Engineer: This site mixes small alanines and aromatic rings on helices with charged side chains and a loop offering backbone hydrogen bonds. How should a nanobody balance greasy and polar contacts there? The target is a YCII-related domain-containing protein from Actinomycetes, possibly one domain of it.

Target: MEFALLVFGQETDWDRMTPQEREERFTANRAYGRAMTEAGVRIVYGARLARPACAEHEERAGEGVREVGGLWIIDVPSEEEALSWARAMPLSDSGRVEVRRCDGPPRDRESARPPA

Starting nanobody: EVQLVESGGGLVQPGGSLRLSCAASGRGFRLYDMAWFRQAPGQEREFVAGISGIGGKTLYADSVRGRFTNSRDNSKNTLYLQMNSLRAEDTAVYYCAAVNRGGLKIPTGPSDFDYWGQGTLVTVSS

Folding the sequences together gives this model.
Amino acid sequence: MEFALLVFGQETDWDRMTPQEREERFTANRAYGRAMTEAGVRIVYGARLARPACAEHEERAGEGVREVGGLWIIDVPSEEEALSWARAMPLSDSGRVEVRRCDGPPRDRESARPPA
Amino acid sequence: EVQLVESGGGLVQPGGSLRLSCAASGRGFRLYDMAWFRQAPGQEREFVAGISGIGGKTLYADSVRGRFTNSRDNSKNTLYLQMNSLRAEDTAVYYCAAVNRGGLKIPTGPSDFDYWGQGTLVTVSS
Repeated sequence: MEFALLVFGQETDWDRMTPQEREERFTANRAYGRAMTEAGVRIVYGARLARPACAEHEERAGEGVREVGGLWIIDVPSEEEALSWARAMPLSDSGRVEVRRCDGPPRDRESARPPA
Repeated sequence: EVQLVESGGGLVQPGGSLRLSCAASGRGFRLYDMAWFRQAPGQEREFVAGISGIGGKTLYADSVRGRFTNSRDNSKNTLYLQMNSLRAEDTAVYYCAAVNRGGLKIPTGPSDFDYWGQGTLVTVSS
């Protein structure tokens, strides 16, 4: 089953980080991805997301609204396993993760893979 | 759930060494941040050493840095504390603790951990 792990609340912390702290976060994210791969989890997609470019969203973003700043899509046997990985995610103090099952048309694993 | 059982405590002379073990049962051991705490009579539990689940980062209290080494073996679901150059002030009940809540920093507060062992007594005395 494919689950989206939606990462929130990290943009404010990112802006305050030193270059060393940012490097430590990148290292933590790579270690997270490696741990999933070593456990046999297929990572369908993973990316850090830029702030929204929409003017309407920018108008509202100043009210302490936490925006999606990152995404993992993973293939795991169950929601319980997806939640276990979400709990282990290396997040800043203000960060959180939301787990959402991918509720699209069924597809095989080859057609779900992004181009290399 | 994880269940934690400490072992390896005992009586040792100053300058001696002990190796503590914390056996974990349950699923997902490799994902847990884990730590050793200790509590002397009449004192609050204090952080000794931590190790992250992902990335294997370590953190030590200043009082034990250079003398204690925290490590984990994910194939055996076991956390270790190698304690060298032991001192009388290291006398305490040592607790293993675990939490499956990821972060950029290893937690150091007792309230940050959800799972605890029963403890193992270390006595450093002549």

Analyst: Every structure and binding effect here is calculated, not measured. Numbering is sequential along each chain, with no antibody scheme. Initially, the binder's R30 forms a salt bridge with target E38, its L31, I54 and L104 pack against the surface, and its G102 and L104 make backbone hydrogen bonds to target R87 and L91, respectively.

Engineer: What does N100L do in CDR3?

Analyst: Predicted affinity decreases. The asparagine only grazes target S84, R87 and A88, and the leucine variant has no reliable pose, so contacts cannot explain the loss.

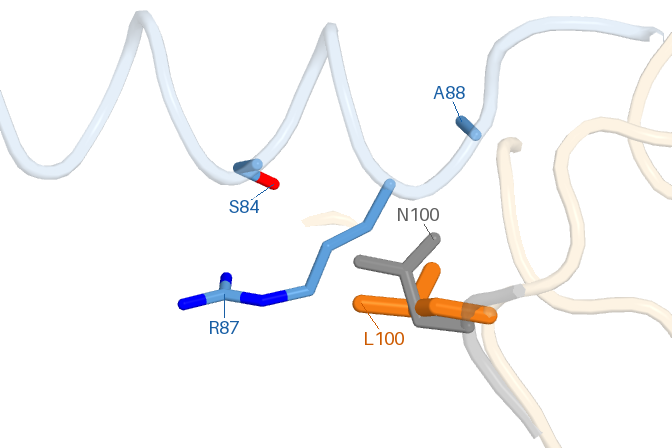
N100L overlaid on the earlier pose, with the old side chain gray, the new one orange, and target S84, R87 and A88 blue. In every panel, a dashed line is a polar contact in that particular model; some don't hold up in repeat predictions, and the text doesn't count them.

Engineer: And I54H, in CDR2?

Analyst: Computed binding goes down sharply. Isoleucine rests on target A31, Y32 and A88; with histidine, the complex cannot be placed with confidence. A polar ring may suit this hydrophobic patch poorly.

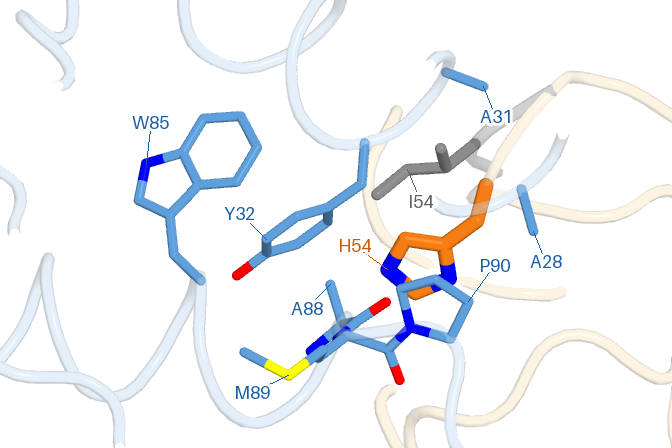
I54H overlaid on the earlier pose, near target A31, Y32 and A88.

Engineer: What about G28N, in CDR1?

Analyst: It is predicted to be helpful and becomes the current lead. Glycine has no lasting contact, whereas asparagine hydrogen-bonds to target S84. That bond plausibly outweighs the loss of binder R30's salt bridge with E38.

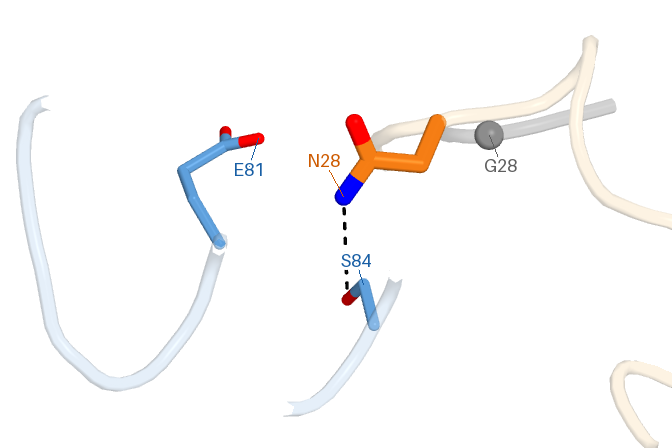
G28N beside target E81 and S84.

Engineer: Suppose we add G103R in CDR3.

Analyst: Predicted affinity increases, so it is carried forward. Glycine skims the target's M89–L91 loop, while arginine reaches D93 for a salt bridge. Binder I54 gains P90 and L104 settles against L91 with its backbone bond, though R27 loses E81 and R30 loses A39. Better seating along the loop may contribute.

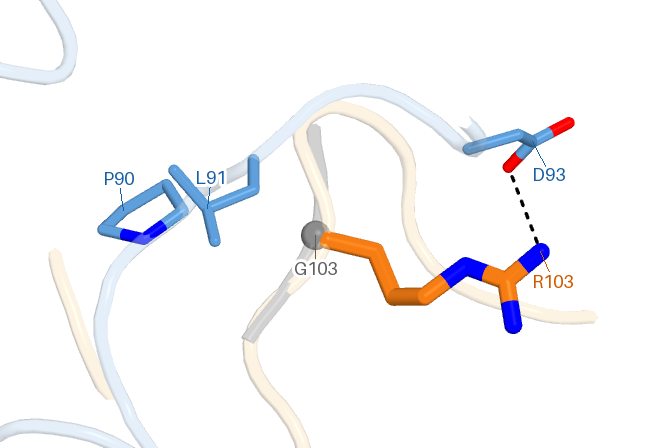
G103R with target P90, L91 and D93.

Engineer: How does N100W compare with that lead?

Analyst: It is predicted to bind worse. Asparagine now packs on target R87; tryptophan covers S84, R87 and A88 and adds hydrogen bonds involving the backbone. But binder R27 loses E80, and both N28 and L31 lose S84. The bulky ring seems to displace CDR1.

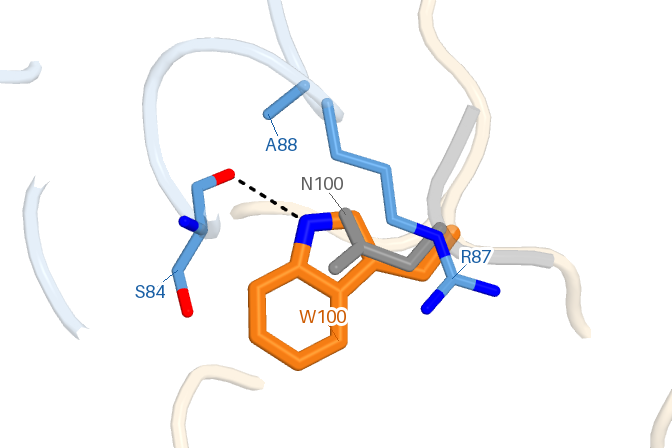
N100W against target S84, R87 and A88.

Engineer: What happens with R103Y?

Analyst: It is predicted to be harmless, with no clear gain, so arginine stays. Tyrosine only brushes the loop and gives up the salt bridge to target D93. Binder R101 gains a hydrogen bond to the S92 backbone, while N100 loses R87. The bridge appears replaceable.

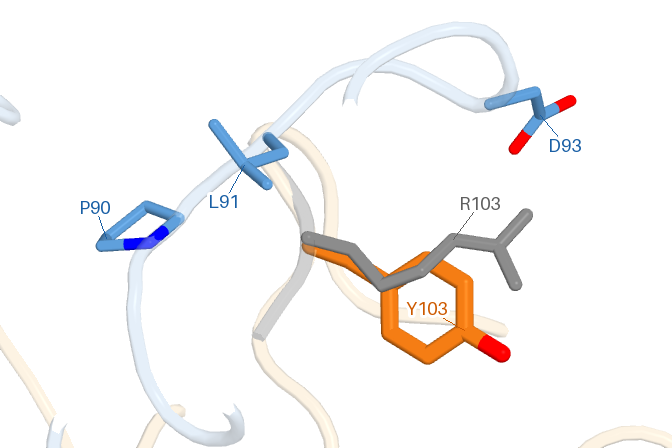
R103Y near target P90, L91 and D93.

Engineer: And L31Y, in CDR1?

Analyst: The predicted effect is negative. Leucine nestles against target S84, W85 and A88, but tyrosine keeps only W85. The larger ring probably fits that space badly.

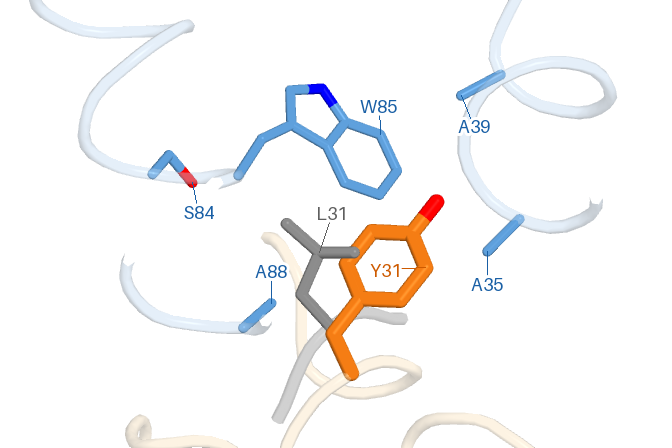
L31Y with target S84, W85 and A88.

Engineer: How does L104Q fare in CDR3?

Analyst: Computed binding goes down. Glutamine retains the backbone bond to target L91 and packing on P90 and L91, but loses leucine's contacts with R25 and S92. Binder I54 also leaves P90. This suggests that the hydrophobic side chain matters beyond the backbone pairing.

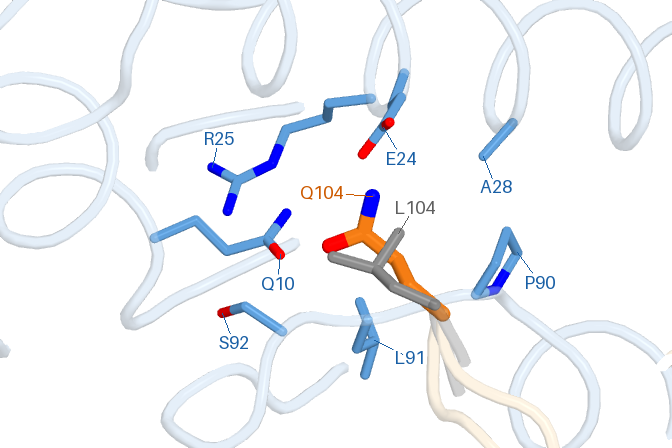
L104Q among target R25, P90, L91 and S92.

Engineer: What does N100L do on the current lead?

Analyst: Here it is predicted to bind better, and it joins the lead. Leucine extends asparagine's packing on target R87 to S84 and A88. Binder R27 regains E81, R30 regains A39 and I54 regains A88, although R103 loses its bridge to D93. Given the first round, the benefit apparently depends on G28N, G103R or both.

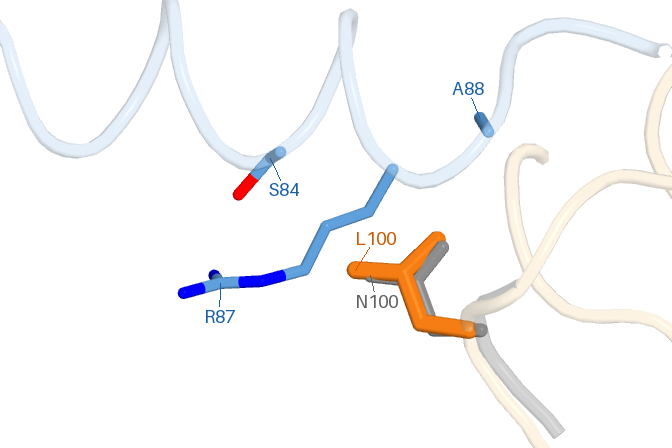
N100L beside target S84, R87 and A88.

Engineer: What about R30S, in CDR1?

Analyst: Predicted affinity decreases greatly. Arginine lies against target A39, while serine makes no stable contact. Binder I54 also loses A88 and P90, and a new bond from R103 to the S92 backbone does not compensate. Arginine's length may help seat the interface.

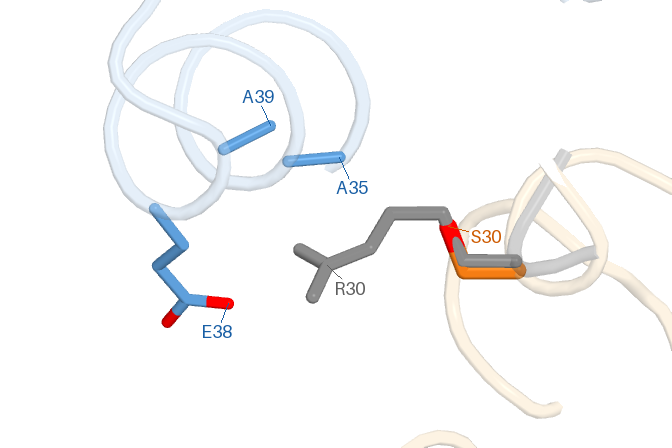
R30S near target A35, E38 and A39.

Engineer: And L31Y, now that L100 is present?

Analyst: It is predicted to be very harmful. Where leucine packs on target S84, W85 and A88, tyrosine leaves no trustworthy pose, consistent with the poor fit inferred earlier.

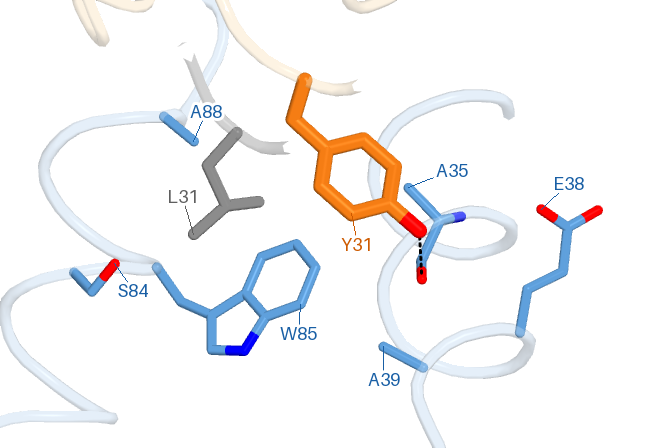
L31Y near target A35, S84, W85 and A88.

Engineer: What is the effect of V99I, in CDR3?

Analyst: Computed binding is essentially unchanged, and valine stays. Neither side chain steadily touches the target, which may explain the tolerance. Binder L104 picks up target R25 without evident benefit.

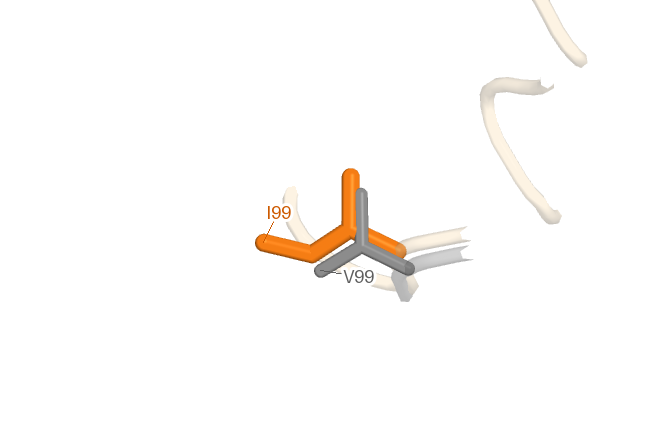
V99I, with no target residue close enough to be drawn.

Engineer: How about L100Q?

Analyst: The predicted effect is strongly negative. Glutamine keeps target S84 and R87 and hydrogen-bonds to the S84 backbone, and binder R103 recovers D93. Yet both position 100 and I54 lose A88. Nonpolar cover of that alanine seems worth more than these polar gains.

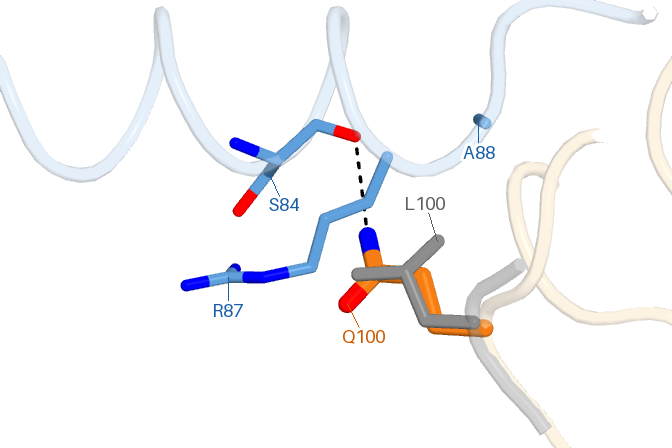
L100Q against target S84, R87 and A88.

Engineer: What does R30N do?

Analyst: The variant is predicted to bind worse. Arginine's packing on target A39 gives way to a glancing contact with W85. Like serine, asparagine is probably too short.

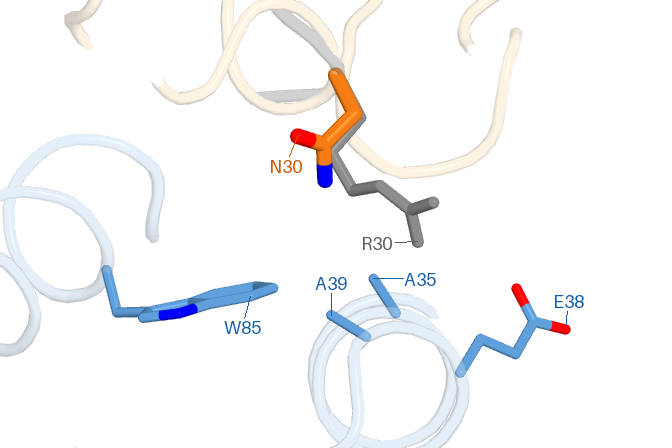
R30N with target E38, A39 and W85.

Engineer: And L31R?

Analyst: Computed binding goes down steeply. Arginine keeps leucine's packing on target W85 and A88, hydrogen-bonds to S84 and forms a salt bridge with E81. However, binder R27 loses E81 and R30 loses A39, while R103 gains the S92 backbone. The new arginine may simply take its neighbor's partner while putting charge in a greasy spot.

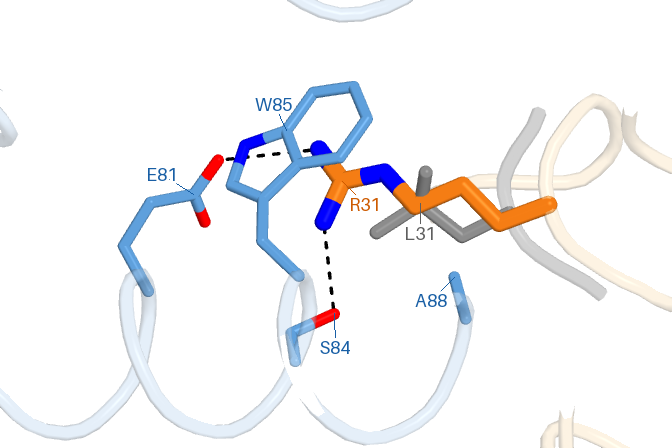
L31R with target E81, S84, W85 and A88.

Engineer: What happens with R103I?

Analyst: Predicted affinity decreases markedly. In this lead, arginine only skirts the target loop around M89–D93 and G95, yet the isoleucine variant has no dependable pose. Those light contacts do not explain it. Since tyrosine was tolerated in an earlier lead, branching near the backbone could be the trouble.

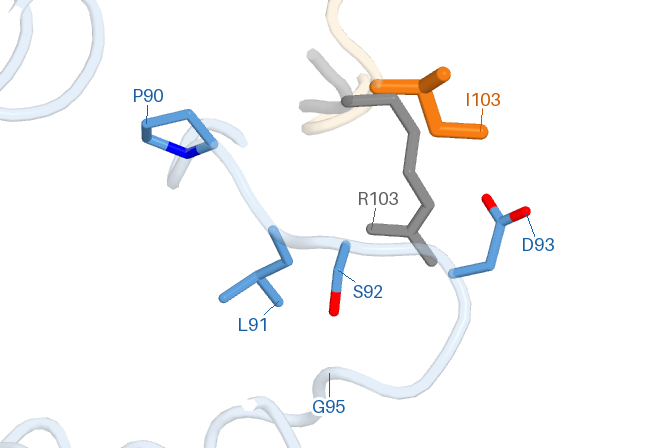
R103I beside target P90, L91, S92, D93 and G95.

Engineer: How does L31I fare?

Analyst: The mutation is predicted to be highly harmful. Isoleucine touches target S84, W85 and A88 just as leucine does, but binder R30 loses A39 and I54 loses A88. Its different branching may shift the surrounding loops.

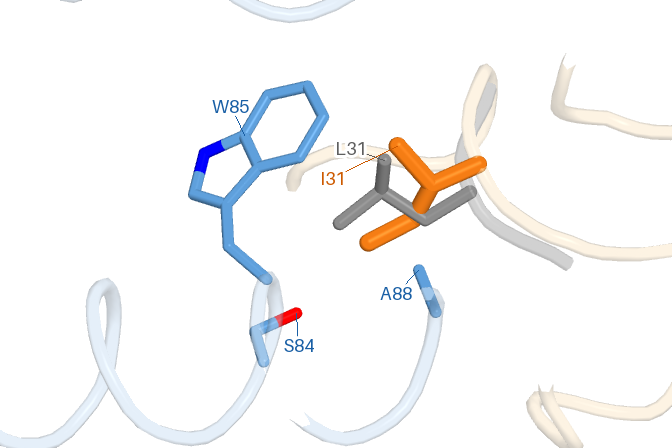
L31I against target S84, W85 and A88.

Engineer: Which design comes out best overall?

Analyst: G28N/N100L/G103R, which is predicted to bind far better than the start, with moderate confidence in the modelled interface.

Its sequence: EVQLVESGGGLVQPGGSLRLSCAASGRNFRLYDMAWFRQAPGQEREFVAGISGIGGKTLYADSVRGRFTNSRDNSKNTLYLQMNSLRAEDTAVYYCAAVLRGRLKIPTGPSDFDYWGQGTLVTVSS

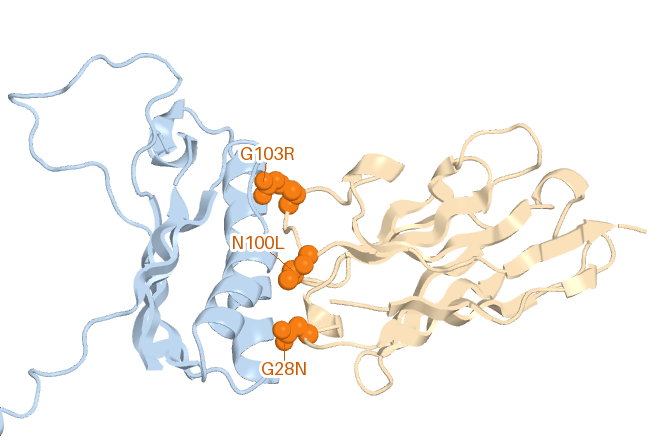
The final complex, with the target pale blue, the binder pale orange and the side chains changed from the start as orange spheres.

Engineer: So what does this target want from a binder?

Analyst: The predictions favor a closely fitted hydrophobic core around target A88: binder L31 on S84 and W85, I54 on A31, Y32 and P90, and, in this background, L100 on S84 and R87. Binder L104 covers the P90–S92 loop, and backbone bonds from G102 and L104 hold R87 and L91.

Around that core, they favor binder R27 pairing with target E80 and E81, N28 hydrogen-bonding to S84, and a long side chain at 30 reaching A39. Arginine suits 103 even without a lasting salt bridge. They disfavor shortening 30, isoleucine at 31 or 103, and polar or bulky replacements in the core, where new contacts tend to come at the expense of neighboring ones.